The target is an anti-sigma factor antagonist from Micromonospora.

Target sequence: MREREERFHVETSVSDDAVCVRAVGVVDIATVAAFRAALWAAPARPELRVDLSGVRVLSAAGVRTLVAARLWVRAQGGELVLVDPPPVVERVLRATGLRRVMPVVAGAAPERLLAAV

Starting antibody Fv, numbered sequentially along each chain: VH: DVQLQESGPSLVKPSQTLSLTCSVTGDVDESFSPSWIRKFPGNRLEYMGYVFIEDLKFYNPSLKSRISITRDTSKNQYYLDLNSVTTEDTATYYCANVAGDYWGQGTLVTVSA VL: DIVLTQSPATLSVTPGNSVSLSCRASQSILSNVHWYQQKSHESPRLLIKYASTLVSGIPSRFSGSGSGTDFTLSINSVETEDFGMYFCQQTQQDPRTFGGGTKLEIK

A model of the two together, with the target as the first chain:
Amino acid sequence: MREREERFHVETSVSDDAVCVRAVGVVDIATVAAFRAALWAAPARPELRVDLSGVRVLSAAGVRTLVAARLWVRAQGGELVLVDPPPVVERVLRATGLRRVMPVVAGAAPERLLAAV
Amino acid sequence: DVQLQESGPSLVKPSQTLSLTCSVTGDVDESFSPSWIRKFPGNRLEYMGYVFIEDLKFYNPSLKSRISITRDTSKNQYYLDLNSVTTEDTATYYCANVAGDYWGQGTLVTVSA
Amino acid sequence: DIVLTQSPATLSVTPGNSVSLSCRASQSILSNVHWYQQKSHESPRLLIKYASTLVSGIPSRFSGSGSGTDFTLSINSVETEDFGMYFCQQTQQDPRTFGGGTKLEIK
């Protein structure tokens, strides 16, 4: 059975050093509540990784949610890091100035490599 | 170089509202998140709650709806209101940031008839 | 609520000796535990965050270890200024909770 594509969903994984919240789909006014809930529910770690590789749209509401999440993670003594924003999201991050304050890293390559094989 | 100072009454009668102020001096940024913690006689610590931006807040369910934490960013002041107190609310009350690296000196509040 | 159980309740030590303080969680909190010192008439002071990260300005004789449910604060060569209460705190989930504390006292 093939996985159905949803308008938006989120996956969370936790390790000792980091929590990773992976967002997939469209982040807009209709879906941002689910995105925010996942970010707020993430347990505190030295690092919150927000994987944007599956995000097709990041609205202004999504941007405001990321800003609030960064402030909250820093209030808890941690750091928010963005993972693999696609070009459309990267343009939004640059236009809003967030690229200067949010570190961006490359995500795990093995899943993409396995899919290509 | 951040300092926190609690102020308010040291004695409150049962059924009244306990109101405390946390005054913050020094350079804080938008990520500073005030919280309230109390220490009961016998050295038991209880995390009461915090308030942050974007409706991000938490109140300990043990306090039910008796607790309210508010802020006045123009005065760098943060407030605790605890309604309908009983003698079980006698404790030393601290304000602190959520990360826990800045604490006030604490203020003892006695609830007594 | 996540319960943190600290042991022993009281630990008597001669200065110069090393000690270990235990904190056990009622469910896994991974490494989301923090250690505080509180001396008489003082506020709590954060020593260790995230199980093992020493806070800036805290002497290197303090260290933390553990993951999951069992955590340890170690003090190498206890100094007279180290006597007081020690608390662990979890921040894995709200309500954040503290352990009951360990009193470190002179033998």

All structures and binding changes here are computed predictions, not measurements.

The first round puts histidine in place of VH Tyr50, methionine in place of VH Leu56 and aspartate in place of VL Tyr50. In terms of predicted binding, this is a large step backward from the starting design, which remains the baseline. Originally, both VH residues lie against target Trp72, with the leucine also reaching Trp40, while VL Tyr50 covers target Ala44, Arg45 and Pro46. The variant cannot be placed reliably, so lost aromatic packing is only a possible explanation.

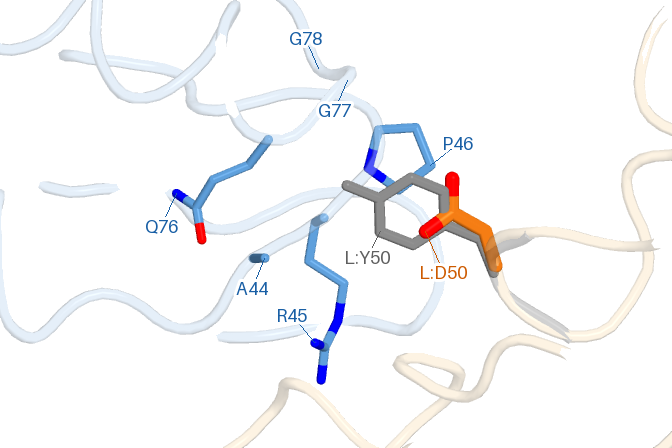
Aspartate in place of VL Tyr50, overlaid on the earlier pose near target Ala44, Arg45, Pro46 and Gln76, with the old side chain gray, the new one orange and the target blue. These views use one predicted model apiece and draw its polar contacts as dashes; some don't hold up in repeat predictions, and the text doesn't count them.

Round two puts valine in place of VH Ser33. Per the model, this probably enhances recognition greatly, and it becomes the baseline. Serine only grazes target Trp72 and Ala75, whereas valine rests against both, presumably filling a small hydrophobic gap. Nearby, VH Asp55 gains a salt bridge to target Arg36.

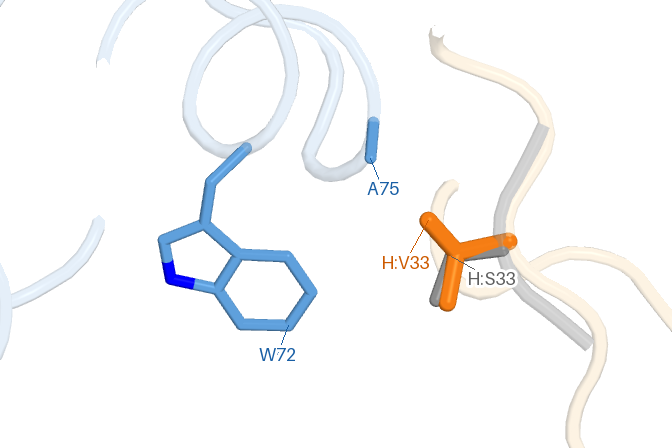
Valine in place of VH Ser33, beside target Trp72 and Ala75.

Next comes tyrosine in place of VL Gln92. My expectation from the model is that it weakens binding, so the baseline stays. Glutamine hydrogen-bonds to target Arg45, while tyrosine finds no stable partner. VL contacts with target Asp16 also disappear.

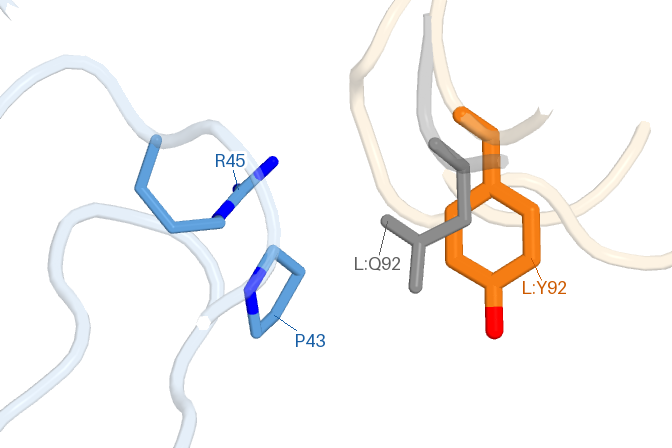
Tyrosine in place of VL Gln92, near target Pro43 and Arg45.

Round four tries glutamine in place of VH Ser31. According to the structural model, this decreases binding, and it is dropped. Serine touches target Leu71 and Arg74, but glutamine keeps only Leu71, suggesting that a longer side chain fits less well against this helix.

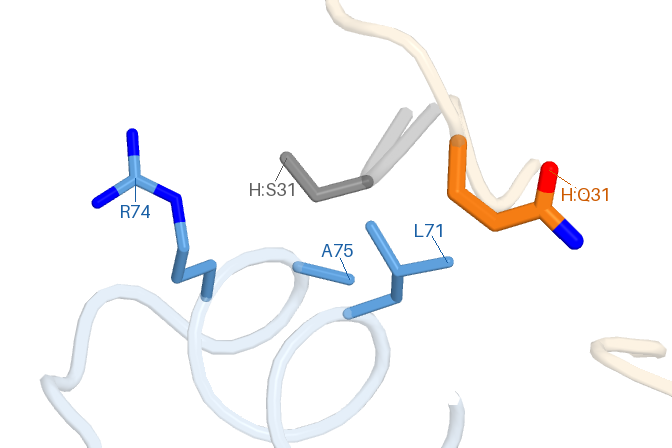
Glutamine in place of VH Ser31, beside target Leu71, Arg74 and Ala75.

Round five combines asparagine in place of VH Leu56, glutamate in place of VL Tyr50 and tyrosine in place of VL Gln92. The model expects binding to rise, and all three enter the baseline. VL Glu50 trades the ring's packing and its hydrogen bond to the target Gln76 backbone for a salt bridge with Arg45. VH Asn56 still lies against target Trp40 and Trp72, and VL Tyr92, unhelpful alone, now meets target Pro43.

Elsewhere, VH Ser31 gains a hydrogen bond to the target Leu71 backbone and VH Glu54 pairs with target Arg36, while VH Ala99 loses its backbone bond to target Ala75. I read this as a resettling with better charge pairing, though no single substitution can take the credit.

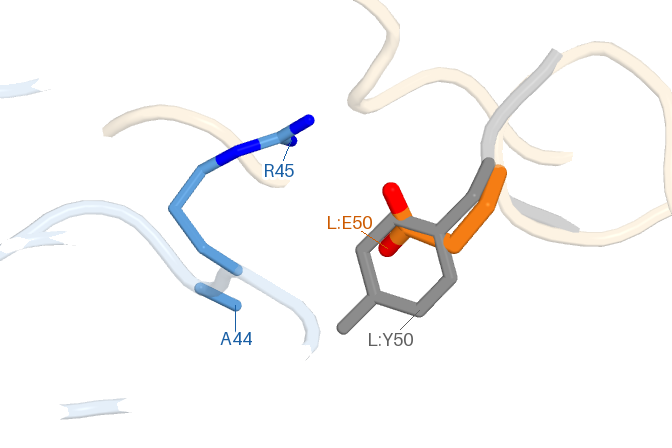
Glutamate in place of VL Tyr50, near target Ala44 and Arg45, with the old binder overlaid on the new pose.

Round six puts aspartate in place of VH Phe52. The predicted binding verdict is strongly unfavorable, so phenylalanine stays. Its ring sits against target Leu71 and Trp72, and the variant has no dependable binding orientation. A short, charged side chain is probably a poor match for that nonpolar patch.

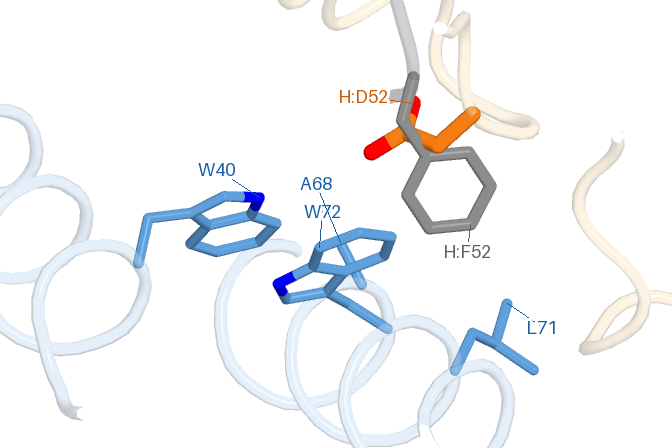
Aspartate in place of VH Phe52, among target Trp40, Ala68, Leu71 and Trp72.

Round seven brings leucine in place of VH Asn56, aspartate in place of VL Asn32 and tyrosine in place of VL Glu50. For modelled binding, this is a large step back from the baseline, and none is kept. The two reversions recover their original contacts, while the bonds gained by VH Ser31 and Glu54 in round five vanish. VL Asp32 takes over the salt bridge to target Arg45 but loses asparagine's bond to the target Ala44 backbone. Simply having an acid beside that arginine is apparently not enough.

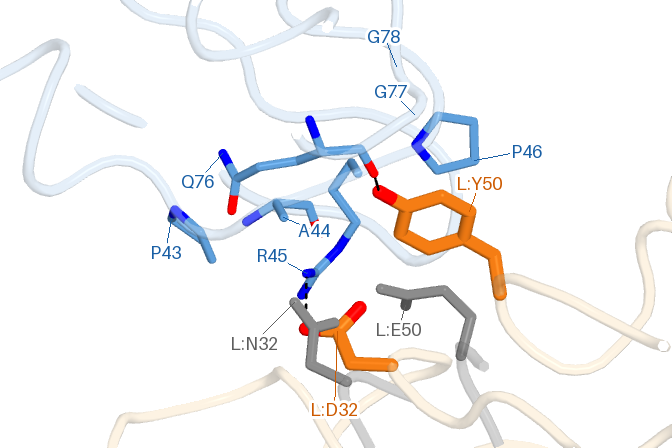
Tyrosine in place of VL Glu50 and aspartate in place of VL Asn32, near target Ala44, Arg45, Pro46 and Gln76.

Round eight puts methionine in place of VH Ser31, glutamine in place of VH Glu54 and valine in place of VH Asn56. Per the model, these probably impair recognition severely, and the baseline stands. Glutamine cannot reproduce glutamate's salt bridges to target Arg36 and Arg64, and methionine may crowd target Leu71. With three changes and no trustworthy pose, the cause remains open.

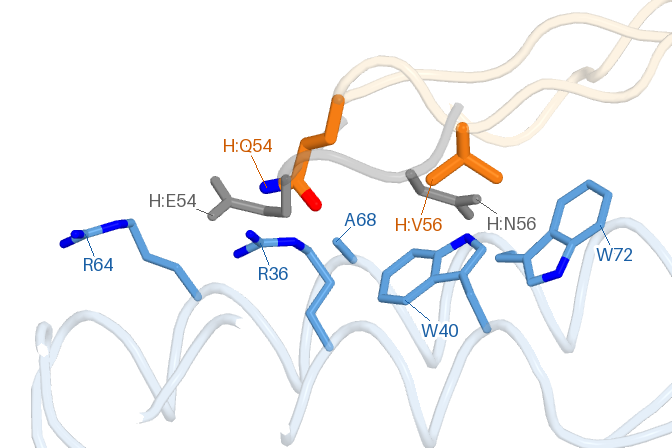
Glutamine in place of VH Glu54 and valine in place of VH Asn56, near target Arg36, Trp40, Arg64 and Trp72.

Round nine tries leucine in place of VL Val33. My guess from the prediction is that binding is essentially unchanged, and valine is retained. Neither residue makes a lasting contact with the target, which fits that result.

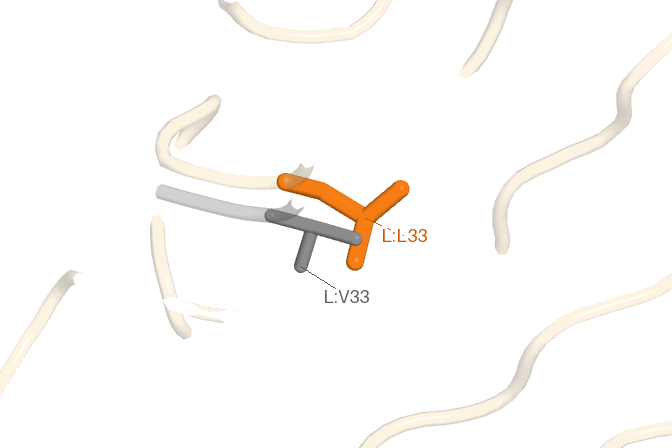
Leucine in place of VL Val33, with no target residue close enough to show.

Round ten puts serine in place of VL Asn32. According to the structural model, binding is about the same, so the baseline keeps asparagine. Both residues hydrogen-bond to target Arg45 and the Ala44 backbone, so either small polar side chain seems able to serve.

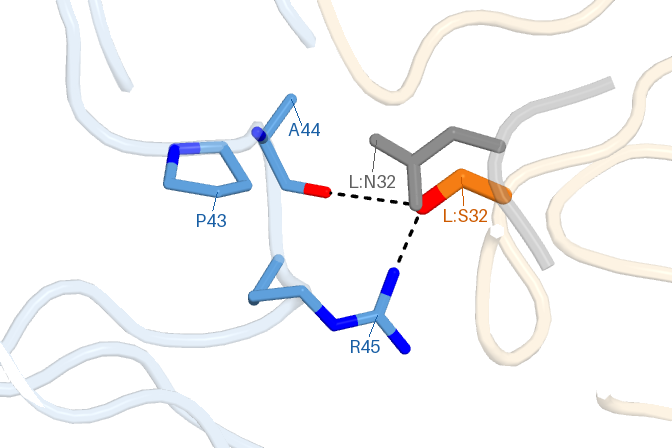
Serine in place of VL Asn32, beside target Pro43, Ala44 and Arg45.

Round eleven pairs aspartate in place of VH Ser31 with leucine in place of VH Asn56. The model expects binding to fall sharply, and both are discarded. Aspartate gains a salt bridge to target Arg74 but loses the hydrogen bond to the Leu71 backbone. Leucine touches the same tryptophans as asparagine, yet VH Glu54 loses its salt bridge to target Arg36 and its backbone bond to target Trp40. The new charge pair apparently cannot repay those losses.

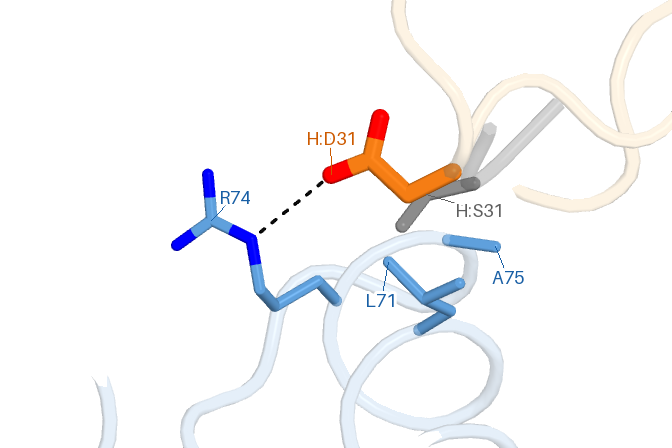
Aspartate in place of VH Ser31, beside target Leu71, Arg74 and Ala75.

Round twelve introduces tryptophan in place of VH Phe52, phenylalanine in place of VL Ser31 and serine in place of VL Arg96. The computed verdict on binding is strongly unfavorable, leaving the baseline as it is. There, VL Ser31 and Arg96 hydrogen-bond to target Arg45 and Gln76, respectively. Losing those bonds could matter, as could a bulkier ring against target Leu71 and Trp72, but the variant's placement is too uncertain to say.

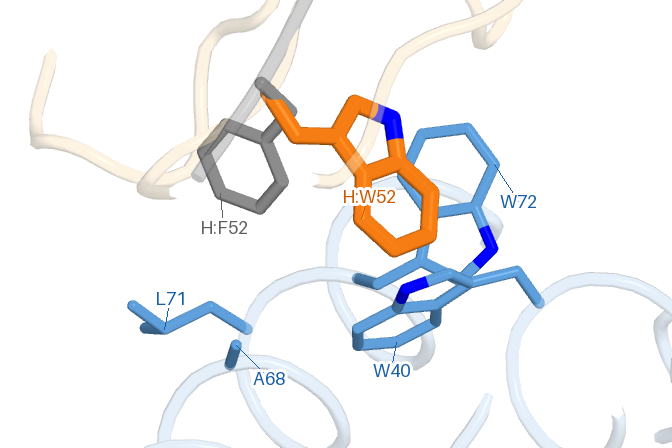
Tryptophan in place of VH Phe52, overlaid on the earlier pose near target Trp40, Ala68, Leu71 and Trp72.

Round thirteen puts valine in place of VH Pro34 and asparagine in place of VL Asp94. In terms of predicted binding, this improves on the baseline, and both are carried forward. Neither position steadily touches the target before or after, so contacts do not explain the gain. An indirect effect on loop shape is possible.

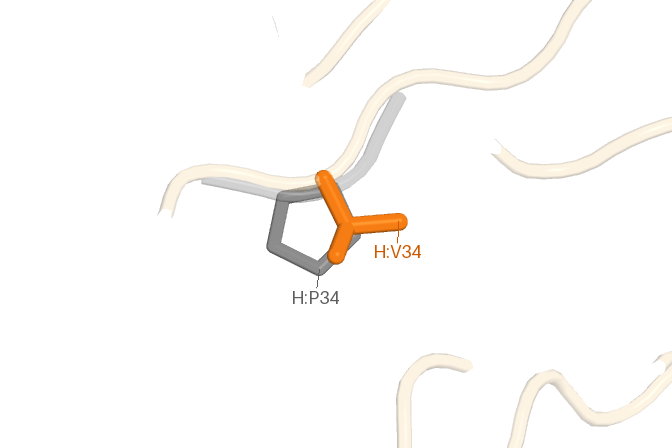
Valine in place of VH Pro34, with no target residue close enough to show.

Round fourteen tries arginine in place of VH Glu54. Per the model, recognition is probably much impaired, and glutamate stays. The acid bridges target Arg36 and Arg64, whereas the variant has no convincing docked position. Repulsion between the new arginine and those two is the likely reason.

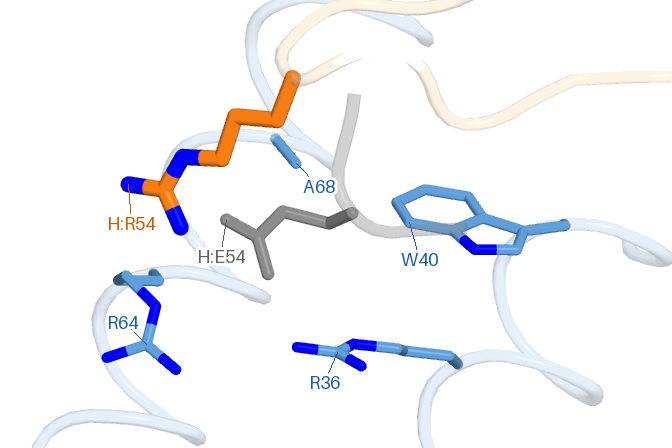
Arginine in place of VH Glu54, overlaid on the earlier pose near target Arg36, Trp40, Arg64 and Ala68.

Round fifteen combines aspartate in place of VH Asn56 with serine in place of VL Glu50. Going by the model, I expect much weaker binding, and neither is adopted. Aspartate pairs with target Arg36 and hydrogen-bonds to Trp40 but leaves Trp72, while VH Glu54 loses its own bridge to that arginine. Serine gives up the salt bridge to target Arg45 and finds no replacement. Either substitution could be responsible.

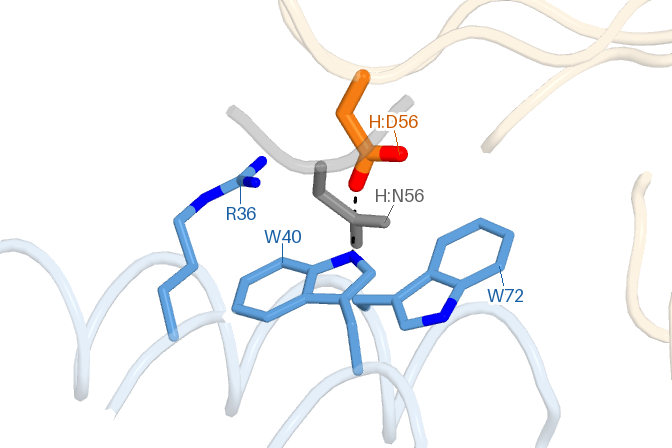
Aspartate in place of VH Asn56, near target Arg36, Trp40 and Trp72.

The best design is the baseline from round thirteen, carrying VH Val33, Val34 and Asn56 with VL Glu50, Tyr92 and Asn94. Its interface is confidently modelled, and it is predicted to bind far better than the start.

Final sequence: VH: DVQLQESGPSLVKPSQTLSLTCSVTGDVDESFVVSWIRKFPGNRLEYMGYVFIEDNKFYNPSLKSRISITRDTSKNQYYLDLNSVTTEDTATYYCANVAGDYWGQGTLVTVSA VL: DIVLTQSPATLSVTPGNSVSLSCRASQSILSNVHWYQQKSHESPRLLIKEASTLVSGIPSRFSGSGSGTDFTLSINSVETEDFGMYFCQQTYQNPRTFGGGTKLEIK

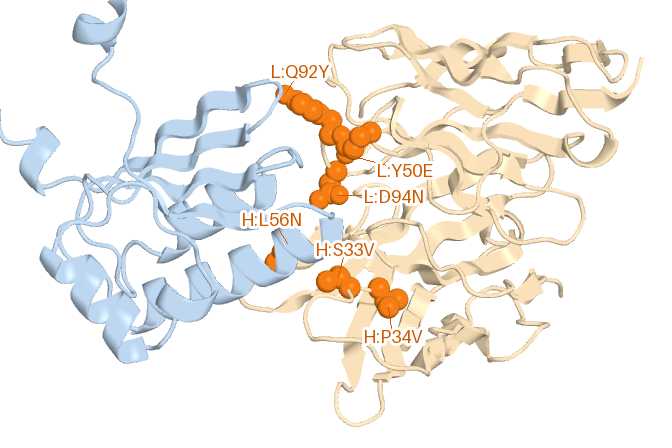
The final complex, with the target pale blue, the binder pale orange and side chains that differ from the start as orange spheres.

The predictions favor a binder that covers the target's hydrophobic patch at Leu71, Trp72 and Ala75 and meets the surrounding arginines with well-placed acids. The patch suits valine at VH 33 and phenylalanine at VH 52, alongside VH Tyr50, with a small serine at VH 31. VH Glu54 and Asp55 pair with target Arg36, the glutamate also reaching Arg64. VL Glu50 pairs with target Arg45, supported by asparagine or serine at VL 32. Neutral asparagine at VH 56 and tyrosine at VL 92 are favored in combination with VL Glu50, and VH Val34 and VL Asn94 as a pair without direct contacts.

The predictions argue against an acid at VH 52, a positive charge at VH 54 and a longer side chain at VH 31. They also disfavor adding a salt bridge at the expense of the existing network of polar contacts.